Q: The target is a DUF5017 domain-containing protein from an unclassified Dysgonomonas: MRKLMSIILTLSLLSTLFGCDKNENATNLAYGFGCSVLDQNGNDLFDPASIGWIDTARIEIYHMINGEAIPYFKSMQYSSSMAFISKGYSFWRPDENITGSNLEMSVSVSWYLDNEGKSTTIIKWNEQEADTISILVERTANSYIGKKYWINGDENIDWINKGDYLVKIVKTRE

The starting minibinder is: KKPVAKTAELEVNGKEFEVDVTAIKEDDGIVVLINGLLRDRKTGERPTADELKKIQKKAKEIASKLFQ

Predicted complex (target, then binder):
């Protein structure tokens, strides 16, 4: 009894020791991007009823990798456990019980950091419109943290102060 | 070293989240990224700080299996 329990305890310790090379699971994912897209009057441009609406089925995501714009489906590797390939974005409506709530878009931003530590993603809305999202990312021992965000080179600080990470993008429509 | 992604549905404290878990194999381990608005599908509530830590832990478990 005691020798069997000692063997079991020793084997458990060995398993723990072999698991110590997992010290690399450093993840604190603080760099995502979410947005609403509105016209100048506050109409949700993801709504098909809006003049000049954005067809969400036609949105394309590109990751900037080593200076080249790579389509999302080429920048990612397919897991054998996945049933389908994501397009790099998804939608959620935050207030389903309230008429007129804006759709919120979540974007799978680029995993590639350039020499300055910036992740850059292009959202192509349609054949005429695109926005470029850049994120200055700091690597710590246990995390990747977004420090600063830019949209088309303009620093956007208002939503960071709110702690929401949801950006309102305004596009003029006639 | 292209990252590998998996969409997952996570439940924490009765809240249901849909997240994209992205895993990057590096020399010193696996980096795990979570993309998503992190809103409860039923109420739109964001996770609390403690709930976010639980989401991150579940995401690490998912990412570890992508490389087994």
């Amino acid at each position: 009894m005691r020798k069997l329990m000692s063997i079991i305890l020793t084997l458990s310790l060995l398993s723990t020791l072999f698991g110590c090379d997992k010290n690399e699971n450093a993840t604190n994912l603080a760099y995502g991007f979410g947005c609403s897209v509105l016209d100048q009057n506050g109409n949700d441009l993801f709504d098909p009823a809006s003049i000049g609406w954005i067809d969400t089925a036609r949105i394309e995501i590109y990751h900037m990798i080593n200076g080249e714009a790579i389509p999302y489906f080429k920048s990612m590797q397919y897991s054998s456990s996945m049933a389908f390939i994501s397009k790099g974005y998804s939608f959620w409506r935050p207030d389903e019980n309230i008429t007129g709530s804006n759709l919120e878009m979540s974007v799978s931003v680029s995993w590639y950091l350039d020499n300055e530590g910036k992740s850059t993603t292009i959202i192509k809305w349609n054949e005429q419109e695109a926005d470029t999202i850049s994120i200055l990312v700091e690597r710590t021992a246990n995390s990747y943290i977004g420090k600063k965000y830019w949209i088309n080179g303009d620093e956007n600080i208002d939503w960071i102060n709110k702690g929401d990470y949801l950006v309102k993008i305004v596009k003029t429509r006639e | 070293k292209k990252p590998v992604a998996k969409t997952a549905e996570l439940e924490v404290n009765g809240k249901e989240f849909e997240v994209d878990v992205t895993a990057i194999k590096e020399d010193d381990g696996i980096v795990v990224l979570i993309n998503g608005l992190l809103r409860d599908r039923k109420t739109g509530e964001r996770p609390t700080a403690d709930e976010l830590k639980k989401i991150q832990k579940k995401a690490k478990e998912i990412a570890s299996k992508l490389f087994q």

A: All structures and outcomes here are computed, and none has been checked by experiment.

Q: What does V4I/A49P do to the binder?

A: Predicted affinity is essentially unchanged. Binder V4 rests against target Q77 and S79, whereas I4 only grazes S79. Position 49, in the binder's helix, has no lasting target contact either way. The starting design remains the incumbent.

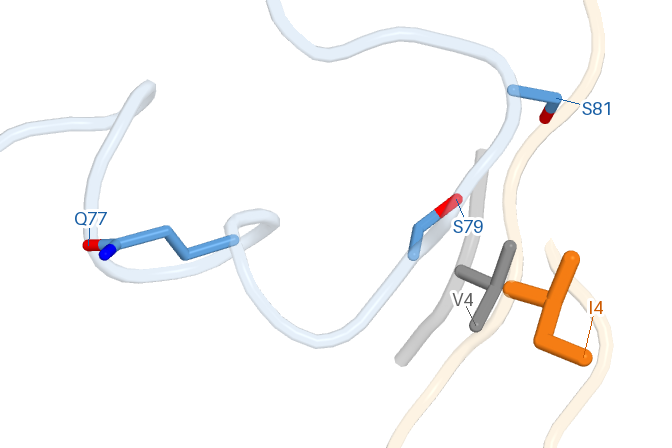
V4I near target Q77, S79 and S81, with the old side chain gray, the new one orange and target residues blue. In every panel, a dashed line is a polar contact in that particular model; the text follows the consensus of the predictions, so the two can differ.

Q: How about L33E/L37F?

A: It ranks worse, with no reliable pose. Binder L33, on the third strand, normally packs against target Y31 and W111, and loop residue L37 against target G34, E104 and S106. A charge between aromatic rings could be costly, but this variant alone cannot separate the mutations.

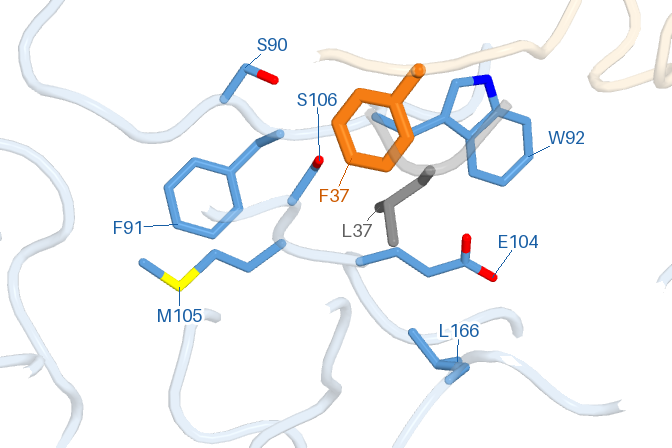
L37F with target S90, F91, W92, E104 and S106.

Q: And L33N/L37F?

A: This ranks level with the incumbent, which stays. Binder N33 lies against target L29, and F37 spreads over a patch including target F91, W92 and M105. Only position 33 differs from the previous variant, so the glutamate appears responsible there; a neutral polar side chain is better tolerated.

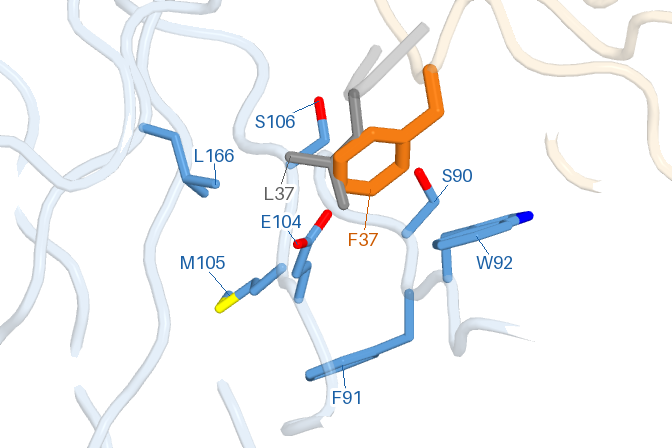
L37F beside target F91, W92, E104, M105 and S106.

Q: What happens with K6D/V32A?

A: The modelled interaction gets stronger, making this the incumbent. On the binder's first strand, K6 leans on target M82, while D6 hydrogen-bonds to target S79. Binder V32 only brushes target T27, but A32 forms backbone hydrogen bonds with T27 and L29. Binder I34 and N35 also gain bonds to the target backbone. Closer backbone pairing may explain the gain, though neither mutation is isolated.

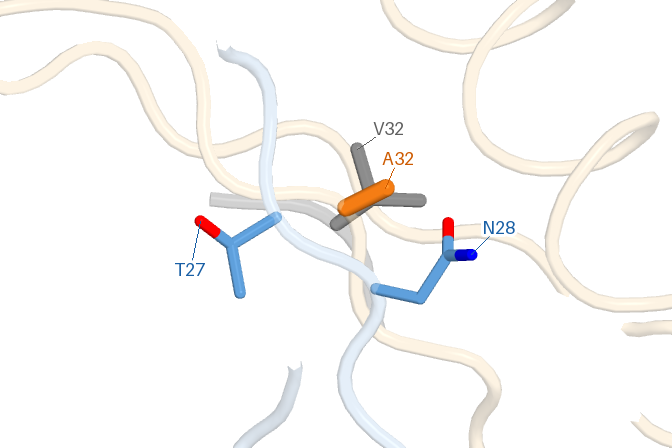
V32A next to target T27 and N28.

Q: What about V4I alone on that background?

A: Predicted affinity rises, and I4 is carried forward. Its packing moves from target Y78 and S79 to Q77, while binder A5 gains target M76 and binder L37 gains target Y165. The larger branched side chain may seat the strand better. The earlier tie involved both A49P and a different background.

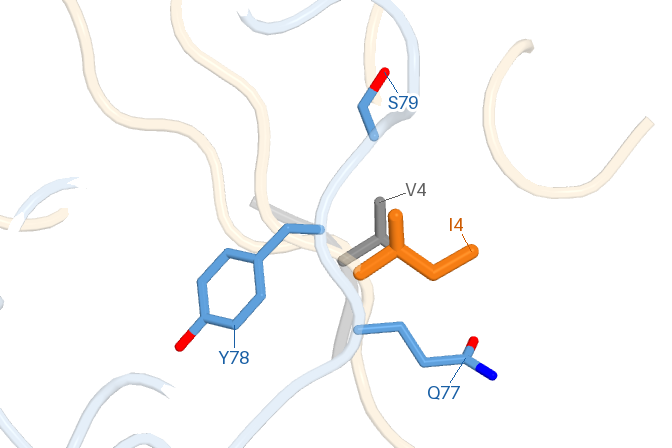
V4I alongside target Q77, Y78 and S79.

Q: How does D6Y/Q56R/Q68S fare?

A: It is computed to be unfavorable. Binder D6 packs on target S79 and hydrogen-bonds to S81; Y6 rests on target M82 instead, and neighboring binder A5 loses its backbone bond to S79. Binder position 56 touches target N28 either way, and position 68 stays clear. Losing a small hydrogen-bond acceptor beside the serines is the likeliest cause.

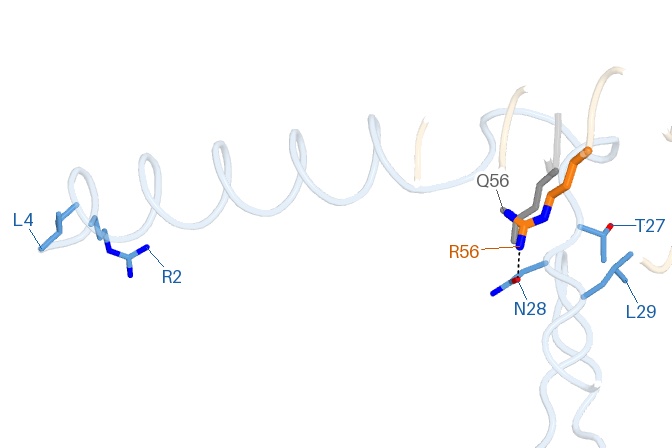
Q56R with target T27, N28 and L29.

Q: And P3Y/T22I/I24V/R41V?

A: Predicted affinity falls sharply, and no dependable pose emerges. In the incumbent, P3 fits against target M76 and W111 and pairs its backbone with Q77, while binder T22 also touches M76. Binder I24 and R41 merely skim target W111 and W92. Bulkier residues around M76 may crowd the site, but no single mutation can be blamed.

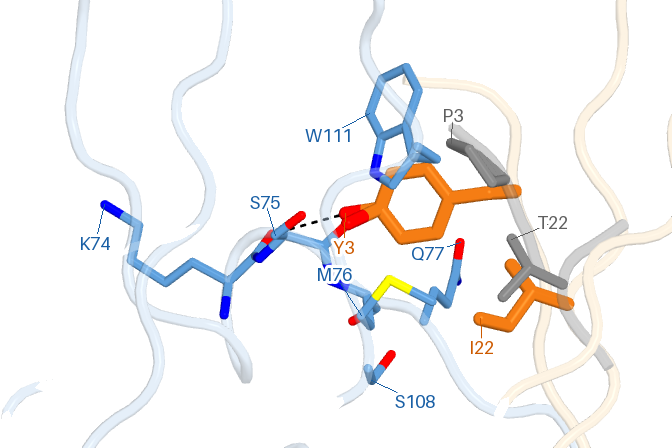
P3Y and T22I around target M76, Q77 and W111.

Q: What does Q56R do by itself?

A: The ranking hardly moves, so Q56 stays. The longer arginine extends this helix position's contact from target N28 to T27 and L29, without evident benefit. That points to the other mutations, probably D6Y, in the earlier loss with D6Y/Q56R/Q68S.

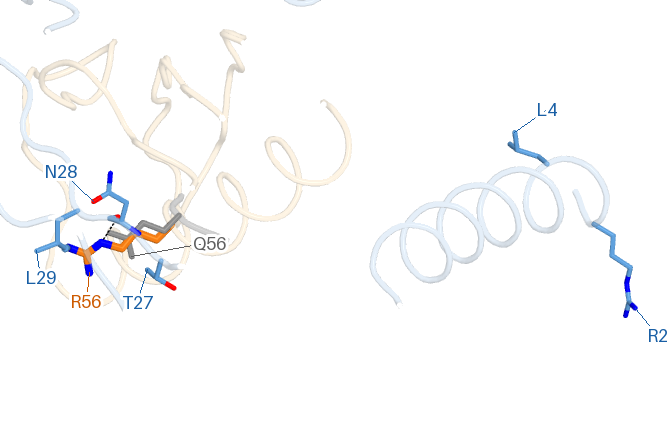
Q56R beside target T27, N28 and L29.

Q: And A49P/K53E?

A: It is computed to be neutral, and neither mutation is kept. Both helix positions lack persistent target contact before and after, which may explain why even a charge reversal matters little.

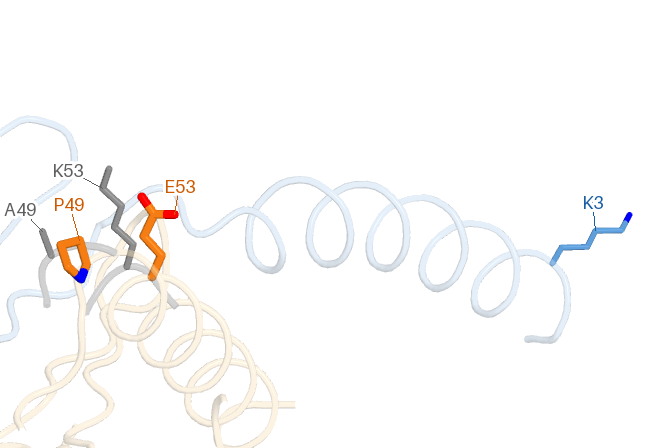
K53E and A49P with target K3.

Q: What comes of A32V/G36T/L37G?

A: It ties with the incumbent, which stays, although the pose shifts. Binder G37 gives up leucine's packing on target F33, G34 and Y165. Binder T36 seems to compensate, reaching Y165 and taking over the backbone hydrogen bond to target S106. Binder V32 bonds through its backbone to target T27 and L29, so that pairing does not require alanine.

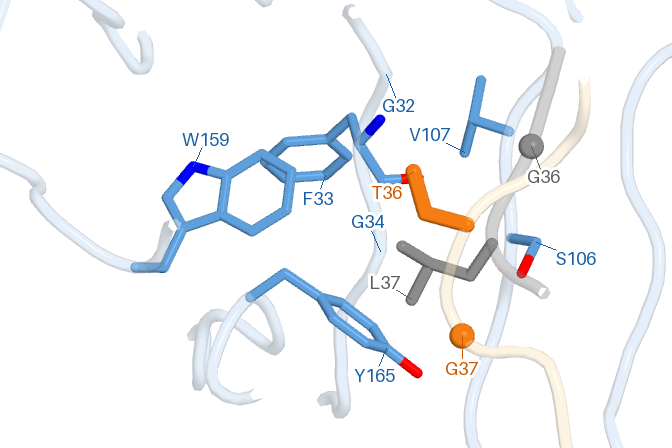
G36T and L37G among target G32, F33, G34, S106 and Y165.

Q: How about R46F/K60E/K65E?

A: It ranks better and becomes the incumbent, in a shifted pose. Binder R46 hydrogen-bonds to the backbone of target G163, whereas F46 packs against target Y165. In the helix, K60 lies on target A26 and T27, but E60 meets target N142 and hydrogen-bonds to S143. Position 65 stays off the interface. Aromatic packing and the new polar contact could both contribute, despite binder E26 losing its salt bridge to target R139.

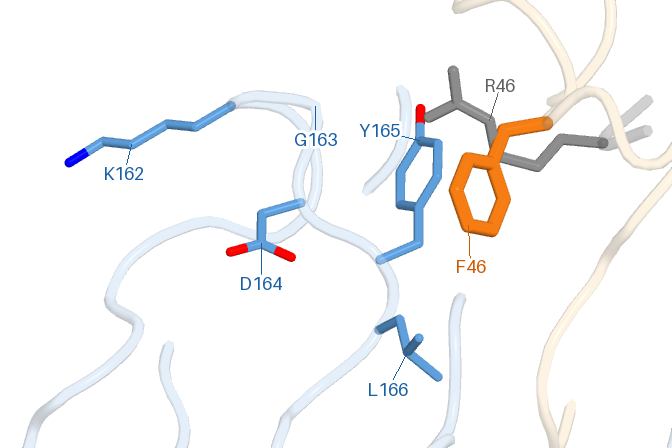
R46F near target G163, D164 and Y165.

Q: What about A49P on its own?

A: The modelled interaction gets much weaker. Binder A49 only grazes target T27 and P49 has no regular contact, yet the pose moves: binder I24 leaves target W111, and binder V31 leaves target R139 and S143. Local contacts do not explain so large a loss, and earlier variants tolerated this proline.

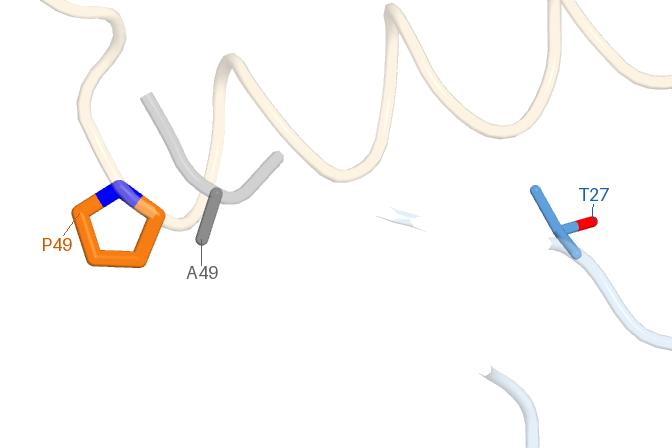
A49P near target T27.

Q: And A5Q/A32H/T43I/E60Y?

A: It ranks far worse, and the binder finds no convincing pose. The incumbent's A5 pairs its backbone with target Q77 and S79, and its A32 now pairs with target N142 and Y144. Larger side chains may obstruct such close approaches. E60Y also removes the carboxylate near target S143, while binder T43 scarcely touches target I98. Their separate effects are unknown.

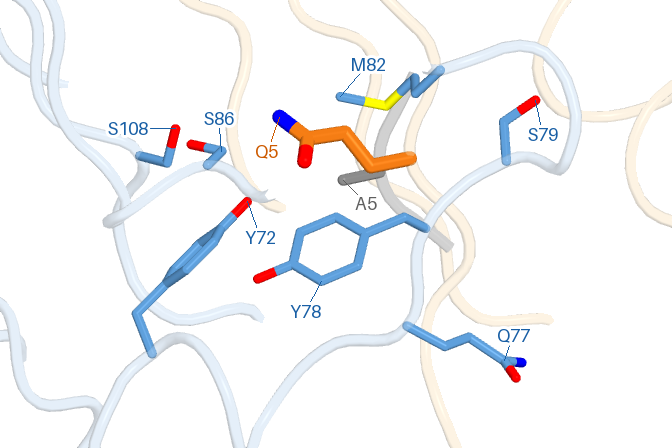
A5Q, with the variant laid onto the earlier design's pose, near target Q77, Y78 and S79.

Q: What does K1M/G36N/F46R/A49P give?

A: It is computed to be favorable and becomes the incumbent. Restored binder R46 trades packing on target Y165 for a salt bridge with target D164, and binder E26 regains its bridge to target R139. Binder N36 loses glycine's backbone bond to target V107, while M1 and P49 only brush the target. The charge pairs plausibly help, but nothing isolates them, and the effect of A49P evidently depends on context.

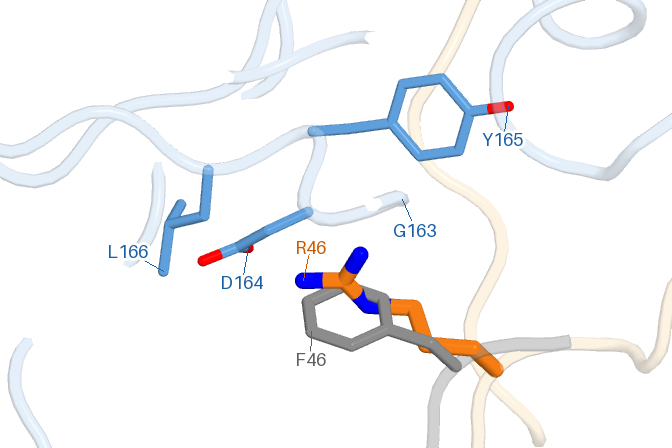
F46R beside target D164 and Y165.

Q: How does V31D/L37A/L52M compare?

A: Predicted affinity falls steeply, and the pose shifts. Binder V31 packs across target N142, S143 and Y144. D31 gains a salt bridge to target R139 and a hydrogen bond to Y144, but binder A32 loses its backbone bond to N142. Binder A37 keeps the bond to target S106 while giving up packing on G34 and Y165, and M52 touches target L29 just as leucine does. The new polar contacts apparently cannot repay the lost packing.

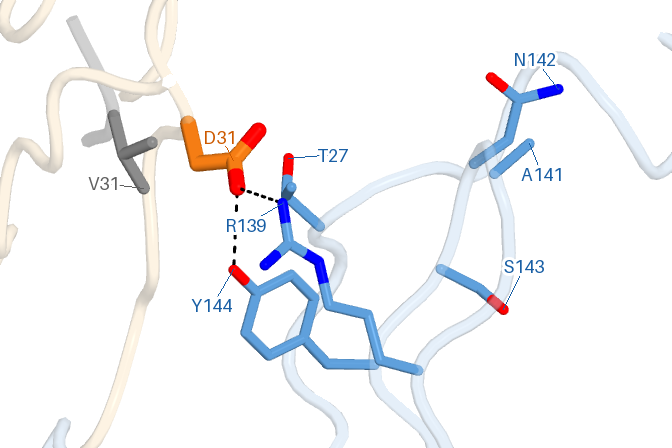
V31D among target R139, N142, S143 and Y144.

Q: And K2Y/L66I?

A: It is computed to be strongly unfavorable. Binder K2 hydrogen-bonds to the backbone of target K74, bonds through its own backbone to Q77, and packs on M76 and Q77. Y2 keeps only the Q77 packing. Binder L66 has just a glancing contact with target S79, which I66 lacks. The pose shifts, pulling binder V31 and A32 from target N142. Losing the lysine anchor is the likelier cause, though it is not isolated.

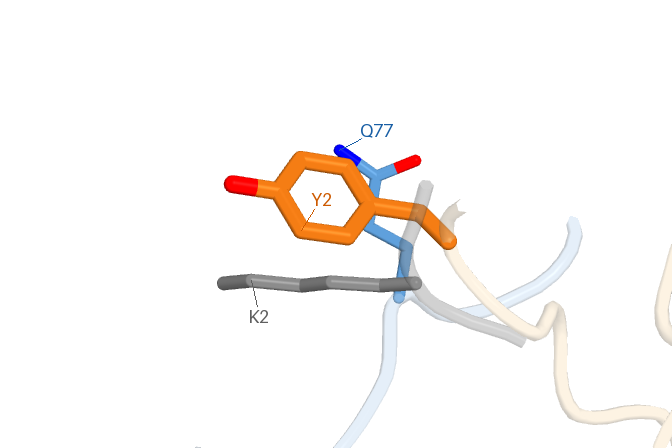
K2Y near target Q77, with the old binder laid onto the new pose.

Q: Which design is best overall?

A: The incumbent carrying K1M/V4I/K6D/V32A/G36N/A49P/K60E/K65E ranks far better than the start and has a confidently predicted interface. Its sequence is: MKPIADTAELEVNGKEFEVDVTAIKEDDGIVALINNLLRDRKTGERPTPDELKKIQKKAEEIASELFQ

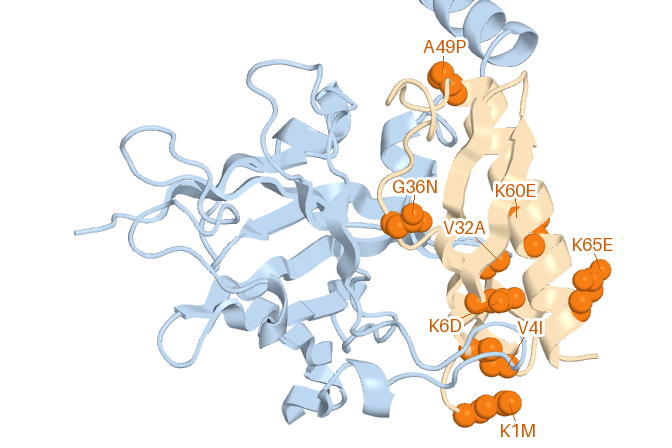
The final complex, with the target pale blue, the binder pale orange and side chains that differ from the start as orange spheres.

Q: What does this target want from a binder?

A: The predictions favor an N-terminal segment fitted closely along target K74 to S81: lysine at binder position 2, proline at 3, branched isoleucine at 4, small alanine at 5 and aspartate at 6 for the serines.

On the third strand, they favor hydrophobic V31 and L33 against target Y144, with L33 also reaching Y31 and W111, and a compact residue at 32 for backbone pairing. In the following loop, binder N35 supplies hydrogen bonds, and L37 covers target G34 and Y165, although phenylalanine or glycine there is tolerated alongside other mutations.

Around this core, the preferred design matches charges: binder E26 and D28 with target R139, binder R39 with target E104, and binder R46 with target D164. Binder E60 sits against target N142.

The predictions argue against glutamate at binder position 33 and, less certainly because the mutations come in groups, against aspartate at 31, tyrosine at 2, 3 or 6, and bulky residues at 5 or 32. Proline at 49 is risky and needs judging in each background.